# Reading a nanobody interface on MTH_857

The nanobody covers a surface of helices, strands and loops on protein MTH_857 from Methanothermobacter thermautotrophicus, where nonpolar and charged side chains lie close together.

Target sequence: MKYAPLSRDEGRTLVKIARMAIEEHLRGSKNLRLPDDLPDVFRQRRGVFVTLEKKGNLRGCIGYPEPVKPLIDALIEAAISAATGDPRFPPVKPEELDDIDVEVSVLTPPEPLEVESPADYPSLIRVGVDGLIVERGWARGLLLPQVATEWGWDAEEFLCNTCMKAGLPPDCFYDPETRVYRFQAQIFHEDG

Starting nanobody: DVQLVESGGGLVQAGGSLRLSCAASGFTSNSYVNYWGRQAPGKGREWVSGIDSDGGFTAYAKSVKGRFTISRDNAKNTLYLQMNNLKPEDTALYYCARDADEGGTRFYWGQGTQVTVSS

Modelled complex:
């Protein structure tokens, strides 16, 4: 395996750092201090999403799915952006923080799916395990693994909805210019 | 705060029709995918339909395809579900949900509107 999974303790540490980054940013502080001896896995290049919920509802979700920078740096950026830079929501106010739950998703590198026929794509998709990326030209859509489970989708429905996420027809994977990728995520919730 | 409020549910005889609405307020972006879902008593959540941000693309669960039509009116920030040829198995609490543009792991949910189809 190219990337080692994170331990539960490592995941808890990421979630704590995400919360600290948000708190310090909202406080106007530039003094986020990290422990000197962070796990080596935090320096690996990994994709990450930070999800904020308030009273069971989405409050912000920003991610950097491409493994182009160290996990810890991507996490801090994503956490601050989920709180203050998600265009769907007003910036988080400091008084909201006690009502917000933090979730961190750490991604594996995307793997292109190779099929002989587009009708075979669903057979390569494991609902509850895989996340999906669909792209064609500059159109791109991504859905995390838990989305398919939460909606009770089968593999074809998951792929169709990922196409729609990209702004493409639900059958876009039949177009030979469309690329389909799968990835996995470890998901860490805040113990509150 | 953001809000999704469903309306248009009720009691209807099998073979009948209902039109559900979902009014959205408090959102700062209009670029989103919208869904209808339903939950019958004692059962898990079931996806019903989805529609993209401008209404150009739609998708349906197999159990409702051909009978239900999703639509949206972005000027009114309102999502619709036209339900025709209703069956007793369509009885459920129907709710709308809104997904994000990027990677959405959670949804904002309405409280739901009850649809009861009598035989």
């Amino acid at each position: 395996m190219k990337y080692a999974p994170l331990s539960r303790d490592e995941g808890r540490t990421l979630v704590k750092i995400a919360r600290m980054a948000i708190e310090e940013h909202l406080r106007g502080s530039k003094n986020l201090r990290l422990p000197d001896d962070l796990p080596d896995v935090f320096r690996q290049r990994r994709g990450v999403f930070v999800t904020l919920e308030k009273k069971g509802n989405l409050r912000g979700c920003i991610g950097y799915p491409e493994p182009v920078k160290p996990l810890i740096d991507a996490l801090i950026e994503a956490a601050i952006s989920a709180a203050t830079g998600d265009p769907r929501f007003p910036p988080v106010k400091p008084e909201e923080l006690d009502d917000i739950d933090v979730e961190v998703s750490v991604l594996t590198p995307p793997e292109p799916l190779e099929v002989e026929s587009p009708a075979d794509y669903p057979s390569l998709i494991r609902v509850g395990v895989d996340g999906l990326i669909v792209e064609r030209g500059w159109a791109r859509g991504l859905l995390l693994p838990q989305v398919a489970t939460e909606w009770g989708w089968d593999a074809e429905e998951f792929l169709c909805n990922t196409c729609m996420k990209a702004g493409l027809p639900p059958d876009c994977f039949y177009d030979p210019e469309t690329r389909v990728y799968r990835f996995q995520a470890q998901i860490f919730h805040e113990d509150g | 705060d953001v809000q999704l409020v469903e309306s248009g549910g009720g009691l209807v005889q099998a073979g009948g029709s209902l039109r559900l609405s979902c009014a959205a307020s408090g959102f700062t972006s209009n670029s989103y995918v919208n869904y209808w879902g339903r939950q019958a008593p004692g059962k898990g959540r079931e996806w019903v339909s989805g529609i993209d941000s401008d209404g150009g693309f739609t998708a349906y669960a197999k159990s409702v395809k051909g009978r239900f039509t999703i639509s949206r009116d972005n000027a009114k920030n309102t999502l619709y579900l036209q339900m025709n040829n209703l069956k007793p198995e369509d009885t459920a609490l129907y709710y709308c949900a809104r997904d994000a543009d990027e990677g959405g792991t959670r949804f904002y949910w309405g409280q739901g509107t009850q649809v009861t189809v009598s035989s």

All structures and binding outcomes here are computed predictions, not experimental findings. Numbering runs sequentially along each chain rather than by an antibody scheme. Substitutions are always in the binder, and each design is made from and compared with the running best, initially the starting nanobody.

## Design 1

Q: Could you say whether p.Ser29Gln, p.Gly50Met and p.Phe57Met together favour binding?

A: No, they are predicted to be unfavourable and are dropped. In CDR1, Gln29 reaches target Pro87, and both CDR2 methionines meet target Met164. However, Met57 lacks the old ring's contacts with target Pro169 and Pro170, which may outweigh those gains.

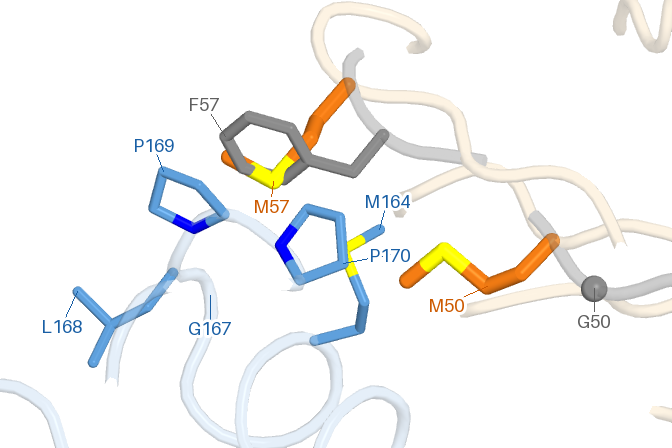
Substitutions p.Phe57Met and p.Gly50Met near target Met164 and Gly167 to Pro170, with old side chains gray, new ones orange and target residues blue. Only one of the repeated predictions is pictured each time, with dashes for its possible hydrogen bonds; a bond that most other predictions lack is treated as absent in the text.

## Design 2

Q: Is binding preserved with p.Phe57Trp, p.Ala100Leu, p.Gly103Phe and p.Phe107Tyr?

A: Yes, predicted binding is essentially preserved, and the running best stays. In CDR3, Phe103 settles against target Phe49, Pro65 and Leu142, while Tyr107 and the Leu100 backbone hydrogen-bond to target Trp151 and Arg88, respectively. Binder Trp57 loses target Gly167, framework Trp47 its backbone bond to target Trp151, and binder Arg106 its salt bridge to target Glu103. Gains and losses may cancel.

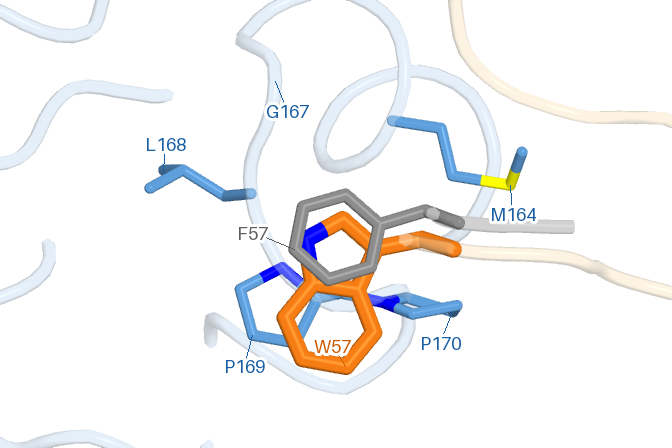
Substitution p.Phe57Trp beside target Met164 and Gly167 to Pro170.

## Design 3

Q: Does p.Phe57Gly compromise binding?

A: Probably, according to the prediction, so Phe57 stays. Its ring covers the target loop from Gly167 to Pro170, whereas glycine only grazes target Met164 and Pro170. This largely nonpolar patch seems to need a side chain lying across it.

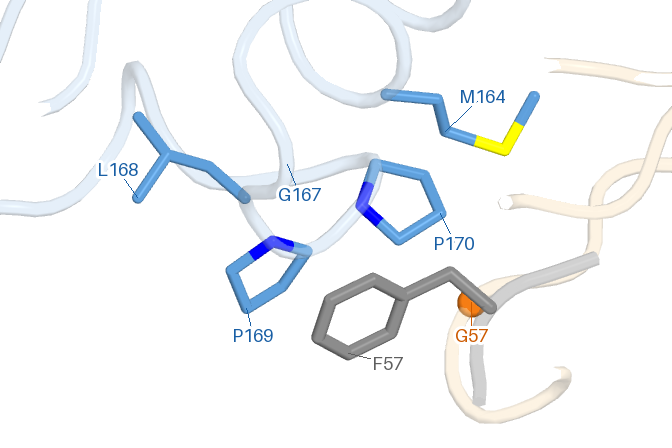
Substitution p.Phe57Gly with target Met164 and Gly167 to Pro170.

## Design 4

Q: If p.Val33Ile, p.Phe57Tyr, p.Asp99Glu and p.Phe107Tyr were made, would binding suffer?

A: Yes, binding is expected to suffer, and none is kept. In CDR1, Ile33 gains packing against target Met164 and Lys165. Binder Tyr57 keeps the loop contacts, Glu99 retains the salt bridge to target Lys165, and Tyr107 adds a hydrogen bond to target Trp151. These contacts do not explain the decline.

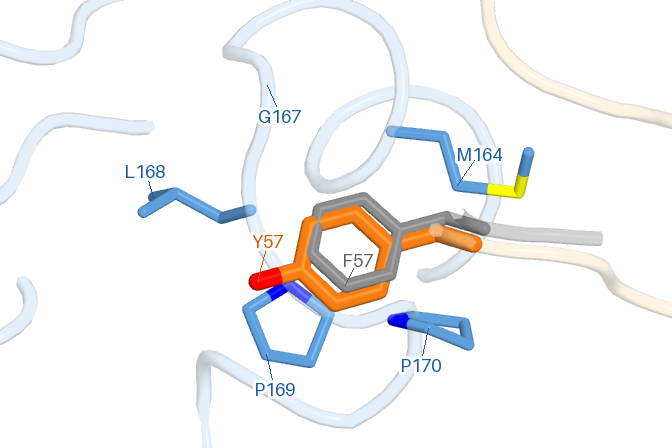
Substitution p.Phe57Tyr near target Met164 and Gly167 to Pro170.

## Design 5

Q: What is the verdict on p.Phe57Tyr, p.Thr105Pro, p.Arg106His and p.Phe107Tyr: tighter, looser or the same?

A: Far looser, by prediction, and the set is discarded. The binder cannot be placed reliably, so its new contacts are unknown. Histidine may forfeit Arg106's salt bridges to target Glu53 and Glu103, and proline may distort CDR3 where Thr105 meets target Leu144, but neither effect is isolated.

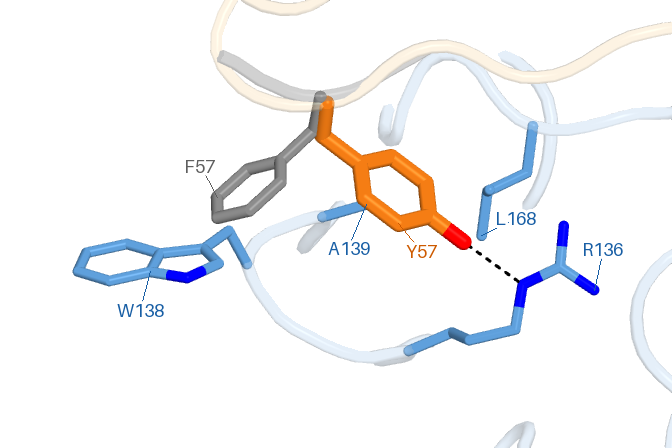
Substitution p.Phe57Tyr with target Arg136, Trp138, Ala139 and Leu168, the old binder overlaid on the new pose.

## Design 6

Q: Is p.Gly103Phe a favourable change for binding?

A: Yes, it is predicted to be favourable and becomes the running best. The CDR3 glycine only brushes the target, whereas phenylalanine rests against target Phe49, Pro65 and Leu142. This lone substitution earns the credit, probably by burying nonpolar surface that glycine leaves uncovered.

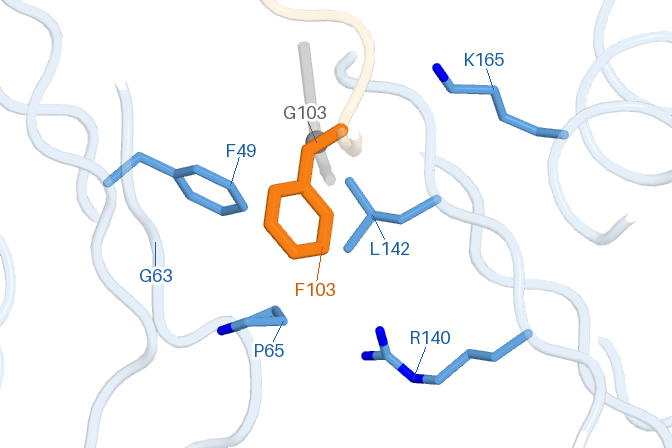
Substitution p.Gly103Phe among target Phe49, Gly63, Pro65 and Leu142.

## Design 7

Q: Is binding preserved in the p.Phe107Tyr variant?

A: No, predicted binding is reduced, so Phe107 stays. Either ring contacts target Val147 and Trp151, but with tyrosine, binder Trp47 loses its backbone bond to target Trp151 and binder Phe103 leaves target Pro65. The hydroxyl may unsettle this nonpolar site, despite new CDR3 contacts with target Leu58.

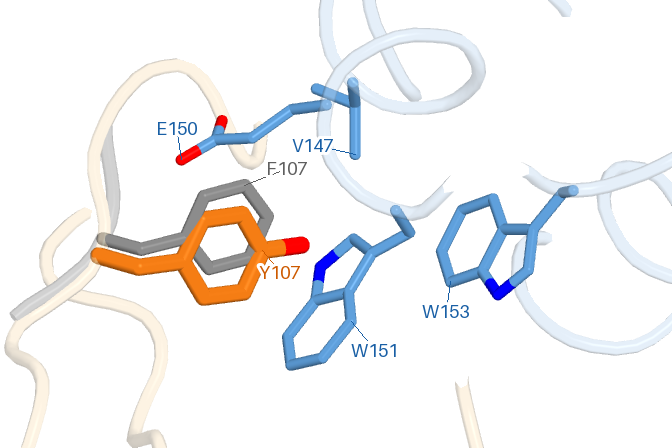
Substitution p.Phe107Tyr beside target Val147, Glu150, Trp151 and Trp153.

## Design 8

Q: Do p.Val33Leu, p.Phe57Tyr and p.Gly104Ala compromise binding?

A: No, they slightly strengthen predicted binding, and all carry forward. Leu33 presses against target Met164 and Lys165, which valine scarcely reaches, and Tyr57 adds target Pro170. In CDR3, Ala104 makes little contact, much like glycine. Closer packing may explain the small gain, although binder Phe103 loses target Phe49.

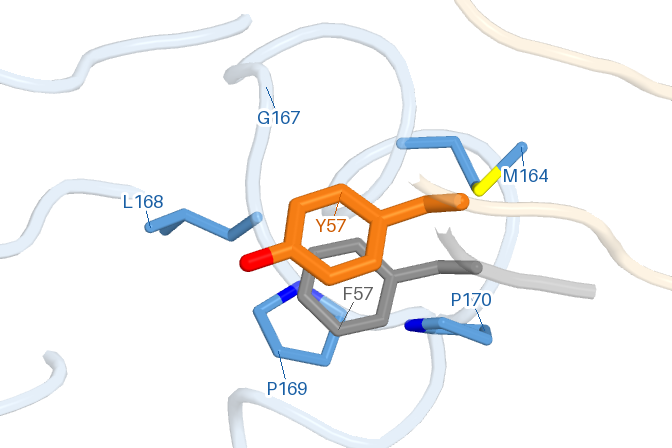
Substitution p.Phe57Tyr alongside target Met164 and Gly167 to Pro170.

## Design 9

Q: If p.Ser31Asn were made, would binding suffer?

A: No, it is expected to hold steady, and the running best is unchanged. Neither small polar side chain at this CDR1 position makes lasting contact with the target, and the contacts that shift elsewhere appear to balance.

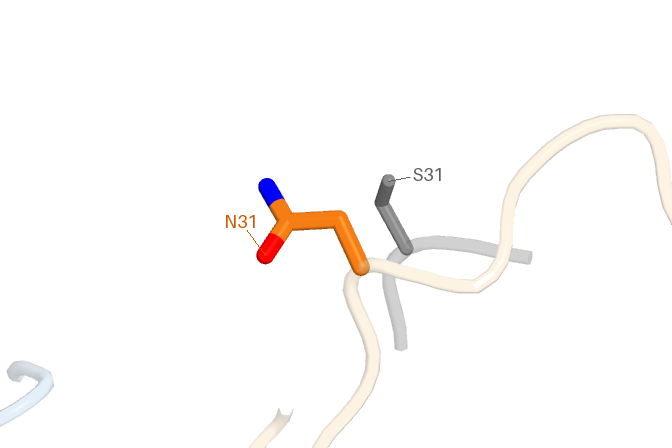
Substitution p.Ser31Asn, with no target residue near enough to draw.

## Design 10

Q: Do p.Thr28Leu, p.Ser29Phe, p.Ser31Asn and p.Gly56Ile give tighter, looser or the same binding?

A: Looser, as modelled, so they are dropped. The pose shifts, and none of the new residues, in CDR1 or CDR2, steadily touches the target. Leucine cannot replace Thr28's hydrogen bond to the backbone of target Pro87, which may contribute.

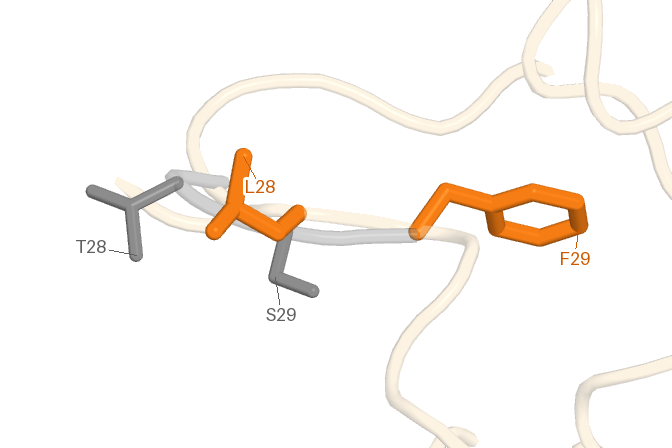
Substitutions p.Thr28Leu and p.Ser29Phe, the old binder overlaid on the new pose, with no target residue in drawing range.

## Design 11

Q: Could you say whether p.Thr58Leu, p.Asp101Leu and p.Phe107Ile favour binding?

A: No, the prediction is unfavourable, and none is kept. Position 58 in CDR2 remains peripheral, while Leu101 loses the aspartate's backbone hydrogen bond to target Lys165. Ile107 keeps target Val147 but loses Trp151, suggesting that a branched side chain replaces the ring poorly. Binder Tyr35 also parts from target Trp153 and Asn161.

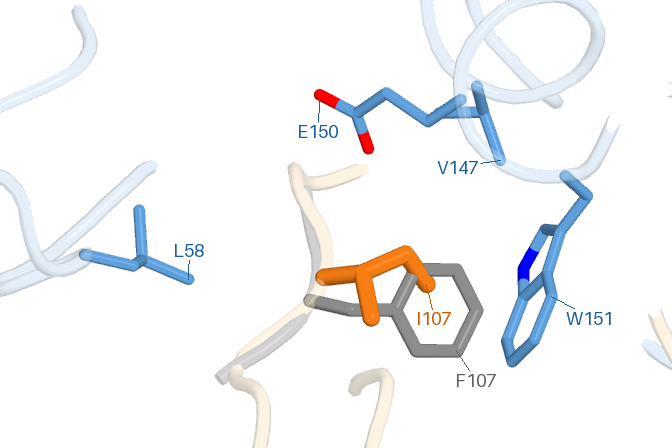
Substitution p.Phe107Ile with target Leu58, Val147, Glu150 and Trp151.

## Design 12

Q: Is binding preserved in the p.Ser29Phe variant?

A: No, computed binding is reduced, and the running best stays. Serine grazes target Pro87, while phenylalanine finds no stable partner. Binder Phe27 and Thr28 lose contacts with target Arg88 and Pro87, respectively, so the bulky ring may disturb CDR1 in this setting.

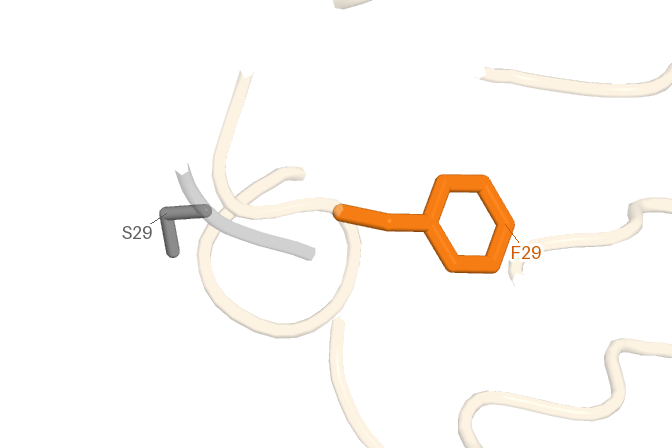
Substitution p.Ser29Phe, the old binder overlaid on the new pose, with no target residue near enough to draw.

## Design 13

Q: Do p.Ser29Phe, p.Asn30Gln, p.Tyr32Ala and p.Gly56Ile compromise binding?

A: No, they strengthen predicted binding and form the new running best. Phe29 now lies against target Arg88, previously engaged by Tyr32, while Ala32 meets target Lys165. Gln30 and Ile56 make no lasting contact, but CDR3 gains backbone hydrogen bonds to target Arg88 and Lys165. Shrinking position 32 may make room for Phe29, though no design isolates that pair.

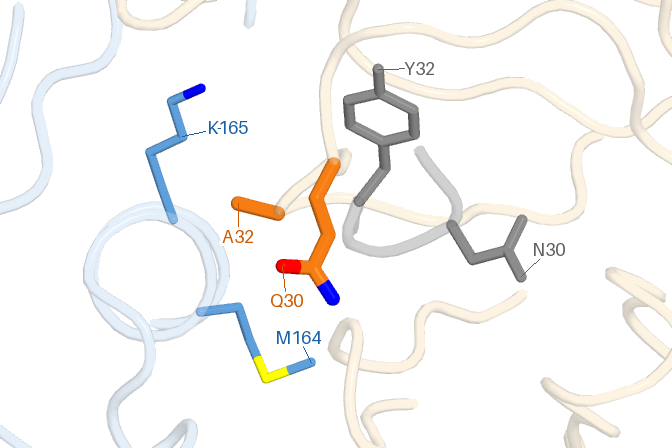
Substitutions p.Tyr32Ala and p.Asn30Gln with target Met164 and Lys165, the old binder overlaid on the new pose.

## Design 14

Q: If p.Ala32Phe, p.Tyr57His and p.Asp99Gln were made, would binding suffer?

A: Yes, modelled binding suffers, and the set is dropped. Phe32 loses alanine's contact with target Lys165, and neutral Gln99 touches that lysine without a salt bridge. The smaller His57 ring gives up target Gly167 and Pro170. Any of these losses could contribute.

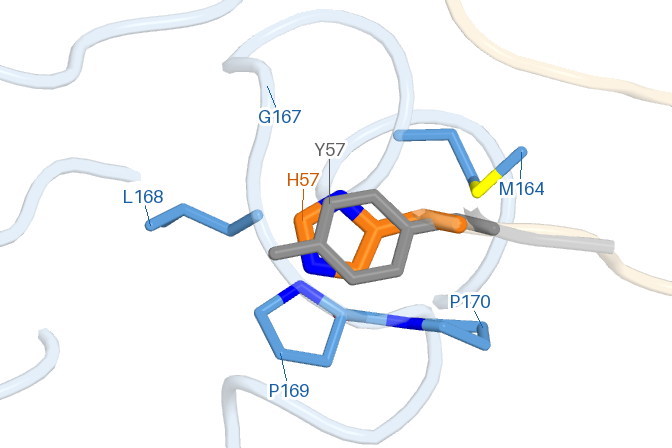
Substitution p.Tyr57His near target Met164 and Gly167 to Pro170.

## Design 15

Q: What is the verdict on p.Leu33Ile, p.Tyr57Trp, p.Ala100Leu and p.Arg106Tyr: tighter, looser or the same?

A: Far looser, by prediction, so none is kept. Tyr106 touches target Leu58 but cannot form arginine's salt bridges to target Glu53 and Glu103. Ile33 and Trp57 lose target Met164, and Leu100 trades a backbone bond to target Arg88 for packing. The lost charge is a plausible cause, though it is never tested alone.

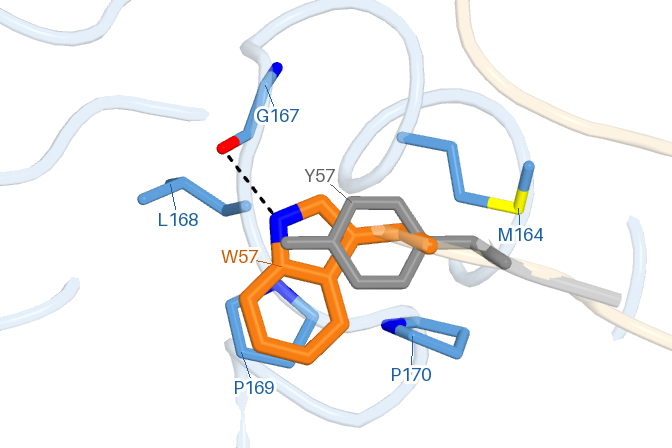
Substitution p.Tyr57Trp beside target Met164 and Gly167 to Pro170.

## What the target wants

The overall best is design 13, which also carries the substitutions of designs 6 and 8 and is predicted to bind far better than the start.

Final sequence: DVQLVESGGGLVQAGGSLRLSCAASGFTFQSALNYWGRQAPGKGREWVSGIDSDGIYTAYAKSVKGRFTISRDNAKNTLYLQMNNLKPEDTALYYCARDADEFATRFYWGQGTQVTVSS

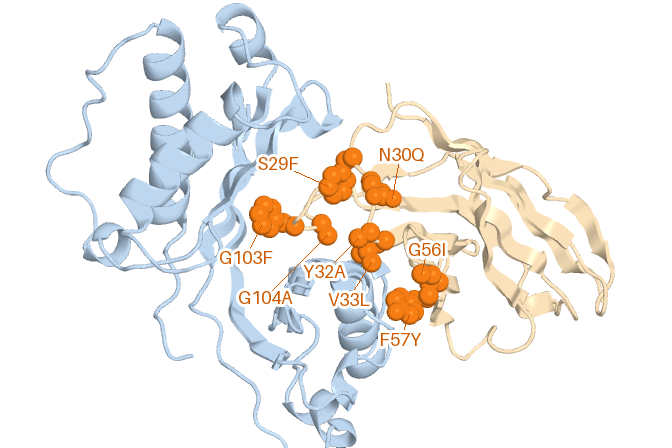
The final complex, with the target pale blue, the binder pale orange and side chains that differ from the start as orange spheres.

In CDR3, the predictions favour phenylalanine at 103 for the patch around target Phe49 and Pro65, and phenylalanine at 107 against target Trp151, which binder Tyr35, Trp47 and Trp109 also surround. They favour matched charges too: Arg106 for target Glu53 and Glu103, and Asp99 for target Lys165.

Elsewhere, they favour tyrosine or phenylalanine at binder position 57, across target Gly167 to Pro170. In CDR1, Leu33 near target Met164, and Phe29 with a small residue at 32, have support only as parts of combinations.

They argue against tyrosine at binder position 107, Phe29 introduced alone and probably glycine at 57. Replacing binder Arg106 looks riskiest, since both designs that do so show large predicted losses.